Swapping residues in a nanobody against a PemK/MazF family toxin

The target, a PemK/MazF family toxin: MRKGEVWVYYDRDSQKLRPAVVVGNKLLETDNDVVIAKLTSHEPRNEYDIKLEKWKEYGLRNESTVRCSKLFTLKEHELRFYVAQIDEEMTEKIKQTITRYILD

The starting nanobody, numbered sequentially along its chain: QVQLQESGGGLVQAGGSLRLSCAASGSNFKYQEFGWYRQAPGKQRELLASISKLGYTNYADSVKDRFTISRDNAKNTVYLQINSLKPEDTAVYYCNSLGFDPNNDIKEYWGQGTQVTVSS

Predicted structure:
Amino acid sequence: MRKGEVWVYYDRDSQKLRPAVVVGNKLLETDNDVVIAKLTSHEPRNEYDIKLEKWKEYGLRNESTVRCSKLFTLKEHELRFYVAQIDEEMTEKIKQTITRYILD
Amino acid sequence: QVQLQESGGGLVQAGGSLRLSCAASGSNFKYQEFGWYRQAPGKQRELLASISKLGYTNYADSVKDRFTISRDNAKNTVYLQINSLKPEDTAVYYCNSLGFDPNNDIKEYWGQGTQVTVSS
Repeated sequence: MRKGEVWVYYDRDSQKLRPAVVVGNKLLETDNDVVIAKLTSHEPRNEYDIKLEKWKEYGLRNESTVRCSKLFTLKEHELRFYVAQIDEEMTEKIKQTITRYILD
Repeated sequence: QVQLQESGGGLVQAGGSLRLSCAASGSNFKYQEFGWYRQAPGKQRELLASISKLGYTNYADSVKDRFTISRDNAKNTVYLQINSLKPEDTAVYYCNSLGFDPNNDIKEYWGQGTQVTVSS
């Protein structure tokens, strides 16, 4: 798995299959942890939310927002379906926004 | 409403190959995501390969050198080419599909499976 990949996972809080963006991947070959940032259909609420204008090109069905402050660790096998790779420019923006969130 | 029907399974010698097919109906195929799973007796169902509507593919590490997923939008069919088969590949192989409903919920559809049996 690589940063910027869009995957479908089962979200236990909502009890639904949901898309997410991979933002952290394993550091060791024996580590099966992946960090995701949640996607929502809501408009951005704060400066750490990024609206995906190209959502259709990323295989999504509706307008989507990456919530760069909503970071979760999953096991790699909890990711059910690989949907798409977000383009390099947007992937970099997501990474920089997460970094700002952590440092602020 | 999506209906999925697998075919192409059977008995094969170790080292052989099979091409599994998943025919899809009742949907707009080119907008659907598809995956192949397998389940051996007494084991959990495992994801083997997936292909998105955009053509992105993913493979489980255990099969990435031997299995190839593809799709033919003109025939509304997804394929799994399974090569260099081993006895431990014996399982029921399932096709599945993901689709969105009008409320942005992702729905999952399953075929009934096709048996693959690999003998030494």

All structures and binding changes here are a computational model's predictions, and none has been measured.

Problem 1. What does E33G, in the nanobody's CDR1 loop, do to the starting design?

Solution. Predicted binding is reduced. E33 rests against the target's F81, and with glycine the binder has no reliable pose. Losing the side chain may uncover that aromatic ring or loosen the loop. The start remains the running best.

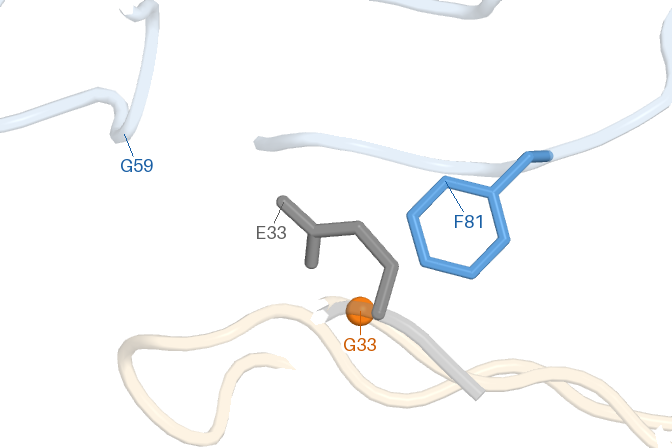
E33G near target G59 and F81, with the old side chain in gray, the new residue in orange and target residues in blue. The close-ups each come from a single predicted structure, whose polar contacts are dashed; the discussion ignores those that don't recur across predictions.

Problem 2. How does Y56D+L98F, in CDR2 and CDR3, fare?

Solution. The pair reduces predicted binding and is dropped. Y56 lies against target Y82 and Q85, and L98 against the hydrophobic V8 and F81. The new contacts are uncertain. Trading an aromatic ring for a small charged group may cost packing, but either swap could be responsible.

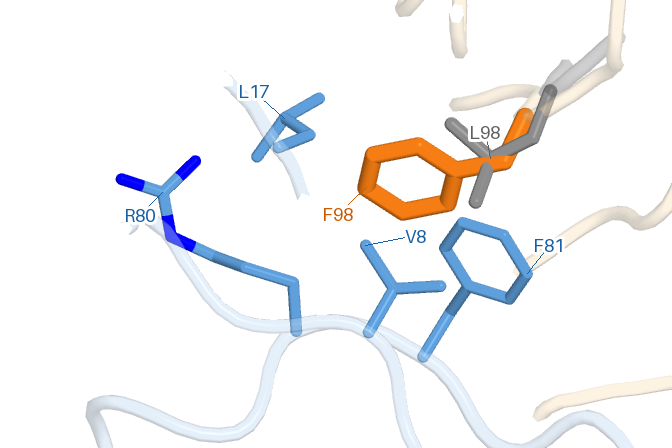
L98F beside target V8, L17, R80 and F81.

Problem 3. What follows from D105E in CDR3?

Solution. Predicted binding is reduced, so D105 stays. Aspartate packs against the target's K16 and forms a salt bridge with it. Glutamate keeps the charge, yet the design cannot be placed with confidence, which suggests that side-chain length matters too.

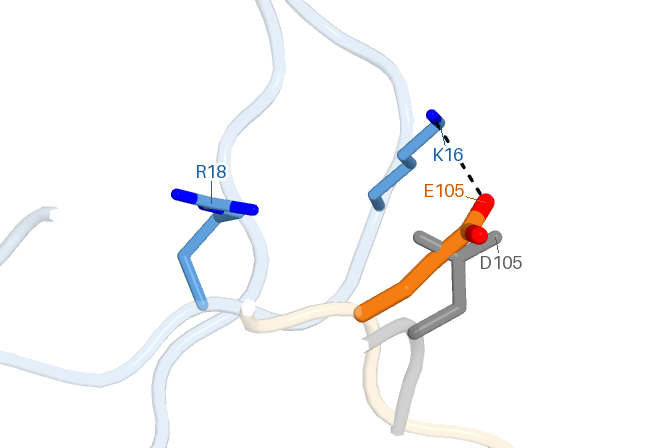
D105E beside target K16 and R18.

Problem 4. What is the effect of I51F in CDR2?

Solution. This swap reduces predicted binding and is set aside. I51 has no lasting contact with the target, and the new design has no dependable pose, so contacts do not explain the result. The larger ring might disturb the nanobody's own packing.

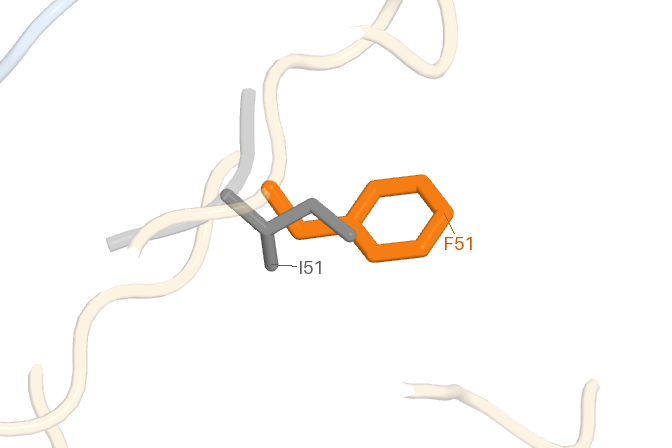
I51F, with no target residue close enough to be drawn.

Problem 5. How does D105T compare with the running best?

Solution. Predicted binding is reduced, and aspartate is kept. Neutral threonine cannot form the salt bridge to target K16, and the binder's placement becomes unclear. Together with D105E, this suggests that both charge and reach count here.

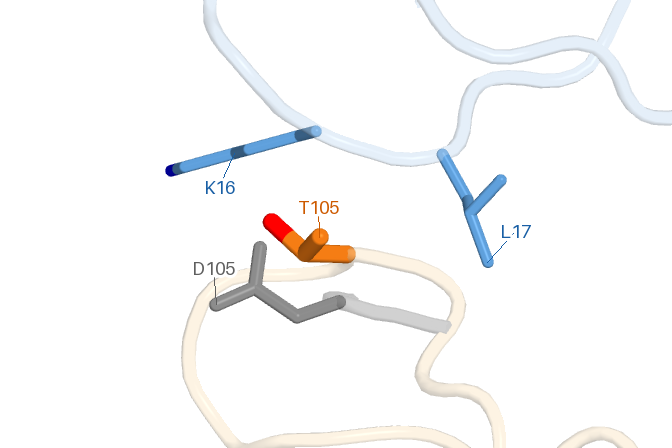
D105T beside target K16 and L17.

Problem 6. What happens with E33N+L54N+E108D, one swap in each CDR?

Solution. The design shows reduced predicted binding and is discarded. In the running best, E33 touches target F81, L54 touches target G59, and E108 meets target L17 while forming a salt bridge with R80. No trustworthy pose emerges after the swaps. Aspartate may be too short for that bridge, though its effect is not isolated.

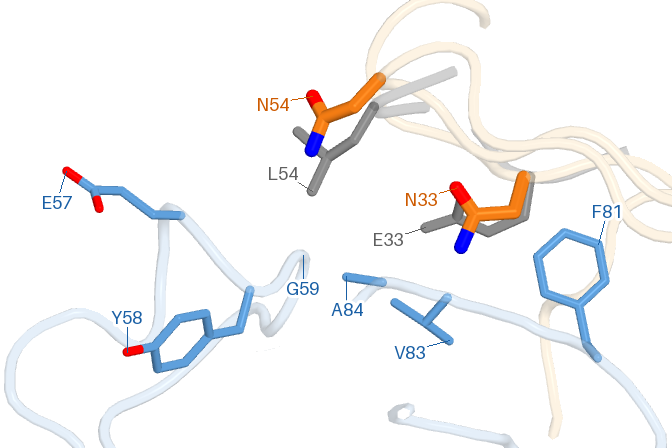
E33N+L54N laid onto the earlier design's pose, near target G59, F81 and V83.

Problem 7. What does L98K do?

Solution. It reduces predicted binding, so leucine stays. L98 covers target V8 and F81, whereas the lysine design finds no settled position. Burying a charge against these nonpolar side chains is probably costly.

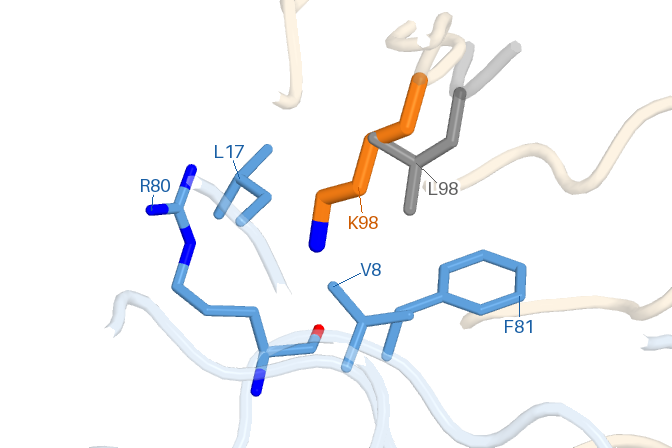
L98K laid onto the earlier design's pose, near target V8, L17, R80 and F81.

Problem 8. How does S52K+F100G, in CDR2 and CDR3, turn out?

Solution. Predicted binding is reduced, and neither swap is kept. S52 sits against target V83 and F100 against target R61, but their replacements cannot be located reliably. Lysine may crowd a nonpolar spot, and glycine gives up a large packing surface.

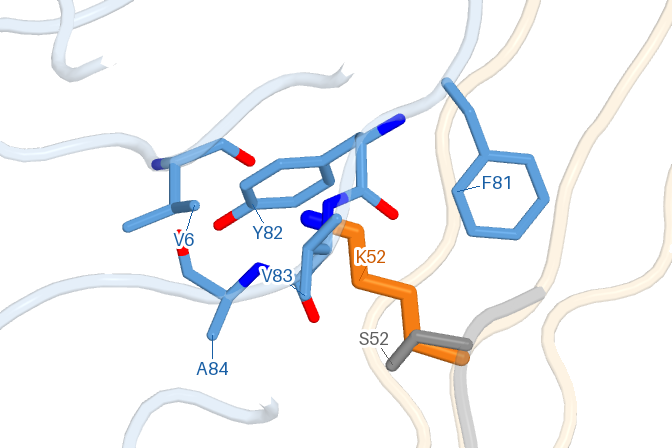
S52K laid onto the earlier design's pose, near target F81, Y82 and V83.

Problem 9. What comes of N104D+D105S in CDR3?

Solution. With predicted binding reduced, the start is still the running best. N104 hydrogen-bonds to target N62, and D105 pairs with target K16. The new arrangement is uncertain, but moving the negative charge one position along apparently does not replace these interactions.

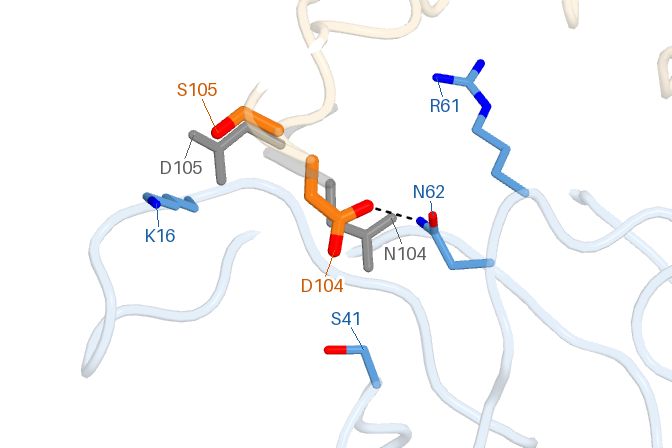
N104D+D105S beside target K16, S41, R61 and N62.

Problem 10. What is the effect of T57I+L98W+P102Y, in CDR2 and CDR3?

Solution. Predicted binding is improved, and all three swaps enter the running best. T57 only grazes target Y82, and I57 makes no persistent contact. W98 covers target V8 and F81 as leucine does, but offers a broader nonpolar face. Where P102 has no steady partner, Y102 packs against and hydrogen-bonds to target R61, and its backbone bonds to N62.

The pose also shifts. Binder F100 gains packing with target P19 and L60 and a backbone hydrogen bond to R61, while binder L54 and N58 leave target G59 and W7. A closer fit of CDR3 plausibly explains the gain, though no single swap can be credited.

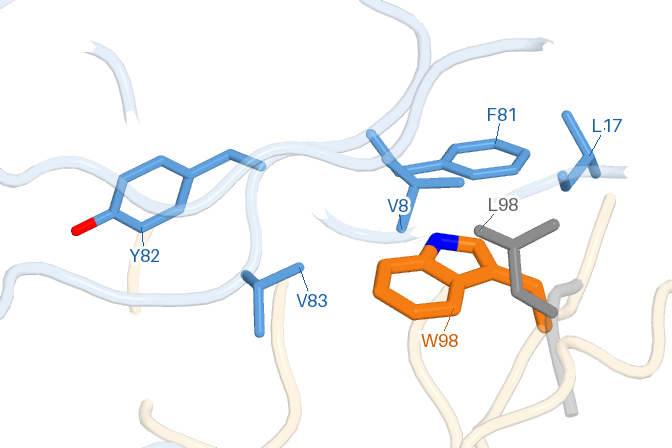
L98W among target V8, L17, F81, Y82 and V83.

Problem 11. How does I106M+E108F in CDR3 fare?

Solution. Predicted binding is greatly reduced, and the pair is dropped. I106 nestles against target V8, L17 and R18, while E108 touches target F81 and forms the salt bridge with R80. The new design lacks a credible pose. Phenylalanine cannot make that bridge, and flexible methionine may fit less snugly than branched isoleucine.

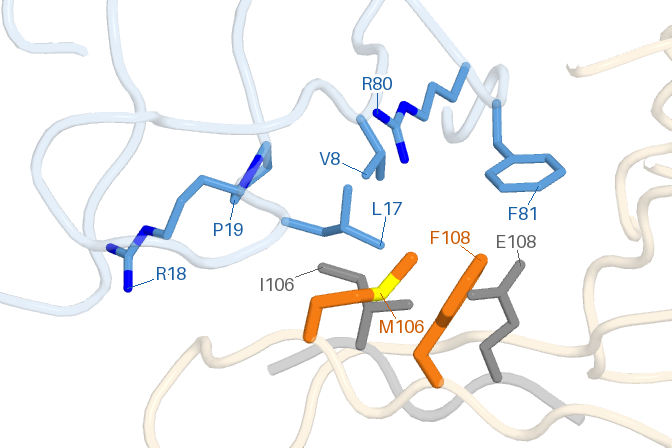
I106M+E108F beside target V8, L17, R18, R80 and F81.

Problem 12. What happens with Y31L+N104L, in CDR1 and CDR3?

Solution. The pair improves predicted binding and is carried forward. Position 31 goes from no stable contact to brushing target R61. N104 packs against target L60 and N62 and hydrogen-bonds to S64 and the backbone of R61 and N62. L104 gives up those bonds, keeps its backbone bond to target R18, and lies against P19, T40, S41 and L60.

Nearby, binder Y102 gains packing with target N62, binder N103 moves its backbone bond from target S41 to R18, and binder F100 stops packing against target R61. Nonpolar packing seems to serve position 104 better than polar bonds, which compete with water, although Y31L may also contribute.

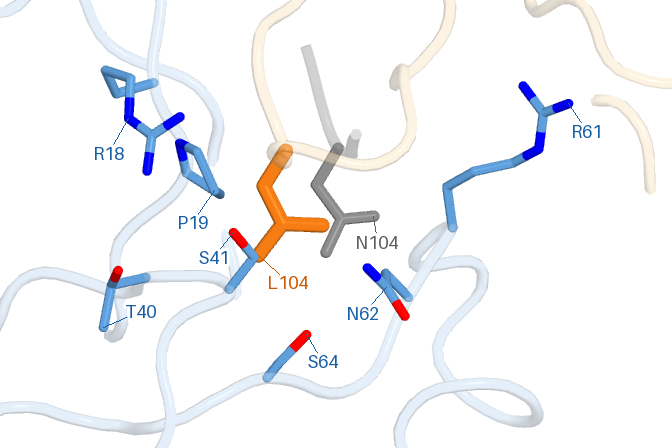
N104L among target R18, P19, T40, S41, N62 and S64.

Problem 13. What does K53R in CDR2 do?

Solution. It sharply reduces predicted binding, so lysine stays. K53 rests against target G59 and hydrogen-bonds to its backbone. Arginine keeps both contacts and adds a bond to the backbone of target L60, so the contacts do not explain the loss. An extra hydrogen bond need not make a better design.

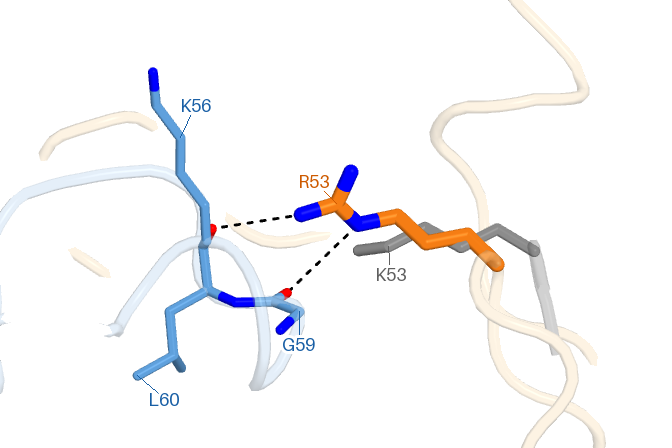
K53R beside target K56, G59 and L60.

Problem 14. How does F100I+L104Y+D105W in CDR3 compare with the running best?

Solution. Predicted binding is much reduced, and the swaps are discarded. F100 spans target V8, P19, L60 and V83, L104 also meets P19 and L60, and D105 now forms salt bridges with target K16 and R18. The altered binder cannot be placed confidently. Lost ring surface, crowding at 104 and the missing charge are all possible causes.

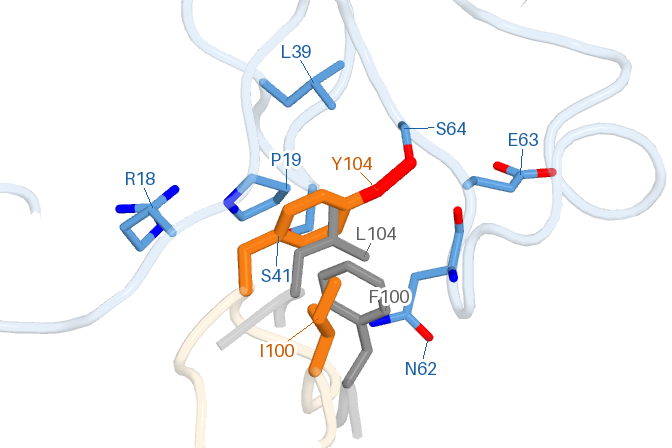
F100I+L104Y near target R18, P19, L39, S41 and S64.

Problem 15. What follows from L31D+Y102H+I106F?

Solution. Predicted binding is strongly reduced, leaving the running best as it is. D31 loses leucine's faint touch on target R61. H102 keeps the backbone bond to target N62 but loses tyrosine's packing against R61 and N62. F106 still meets target V8 and L17, trades R18 for F81, and adds a backbone bond with L17.

Elsewhere, binder L104 reaches target L39, and binder E108 loses its salt bridge to target R80. That loss and the missing packing at 102 may outweigh the gains, but the swaps cannot be judged separately.

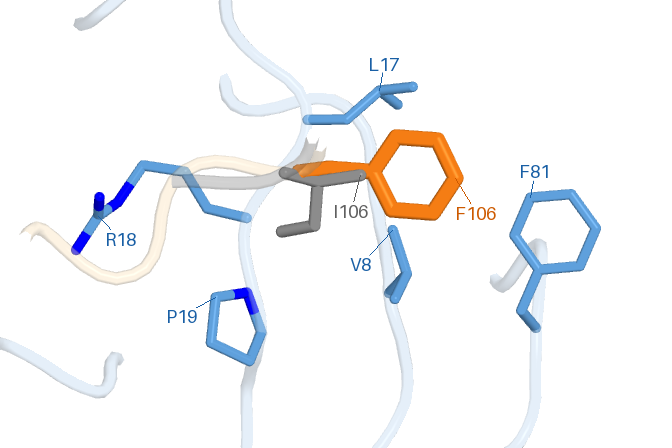
I106F among target V8, L17, R18, P19 and F81.

Problem 16. What is the effect of I106V?

Solution. Predicted binding is improved, and valine joins the running best. It keeps isoleucine's packing with target V8 and L17, gives up R18, and forms a backbone-to-backbone hydrogen bond with L17. F106 makes that bond too, so the bond alone does not ensure a gain. The smaller valine may let the backbones meet without disturbing neighboring contacts.

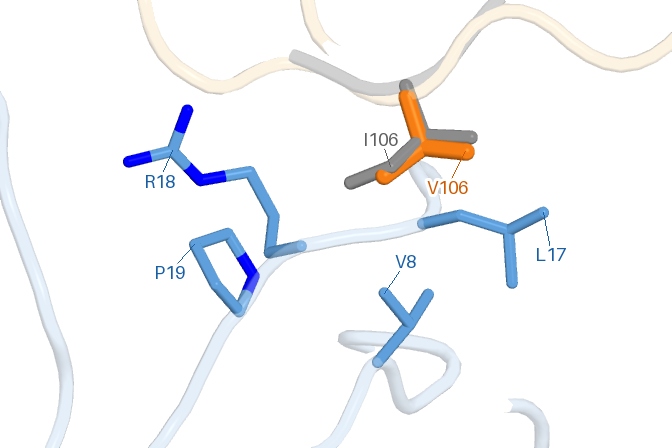
I106V beside target V8, L17, R18 and P19.

Problem 17. How does G99I in CDR3 turn out?

Solution. The swap reduces predicted binding and is not kept. G99 has no regular target contact, I99 only skims target R61, and binder W98 gains contact with target V83. These changes do not explain the result, but the loop may need glycine's backbone freedom.

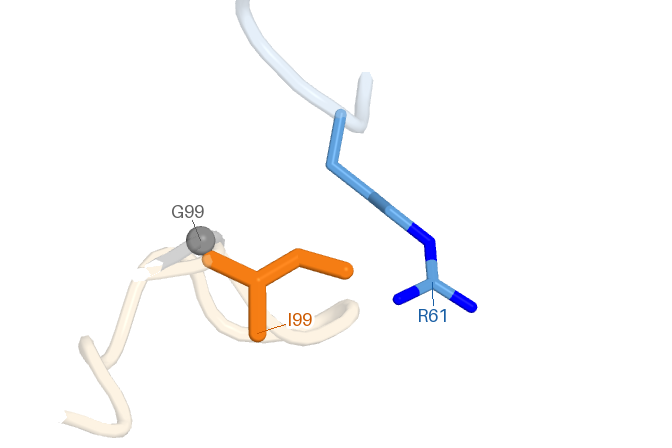
G99I near target R61.

The best design overall is design 16, which carries Y31L+T57I+L98W+P102Y+N104L+I106V. Its predicted binding is greatly improved over the start, and its interface is modelled with confidence.

Its sequence: QVQLQESGGGLVQAGGSLRLSCAASGSNFKLQEFGWYRQAPGKQRELLASISKLGYINYADSVKDRFTISRDNAKNTVYLQINSLKPEDTAVYYCNSWGFDYNLDVKEYWGQGTQVTVSS

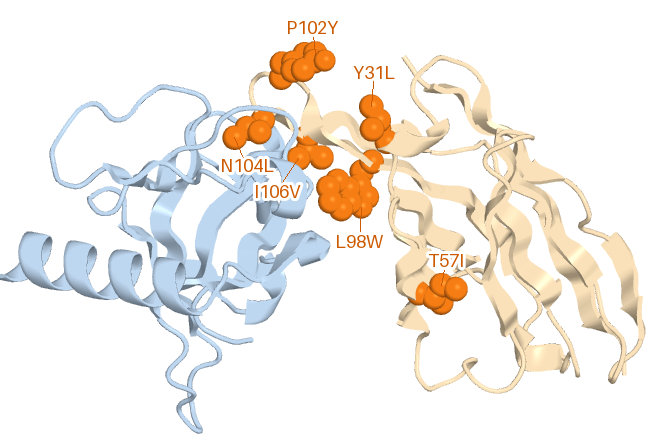
The whole final complex, with the target in pale blue, the binder in pale orange and side chains that differ from the start as orange spheres.

The predictions favor a binder that grips this target mainly through CDR3. Aromatic W98 and F100 cover the hydrophobic surface of target V8, P19, L60, F81 and V83, and Y102 lies along target R61 and N62. Leucine suits position 104, beside target P19, T40 and L60, and a small branched valine suits 106, beside target V8 and L17. Backbone hydrogen bonds to target L17, R18, R61 and N62 secure the loop. Of the retained swaps, only I106V is tested alone.

Around this core, the predictions favor keeping aspartate at 105 for target K16 and R18, glutamate at 108 for target R80, and lysine at 53 for the backbone of target G59. They disfavor lysine at binder position 98, glycine at 33, added bulk at 51 or 99, and designs that remove the salt bridges. Even swaps that preserve charge, D105E and K53R, reduce predicted binding.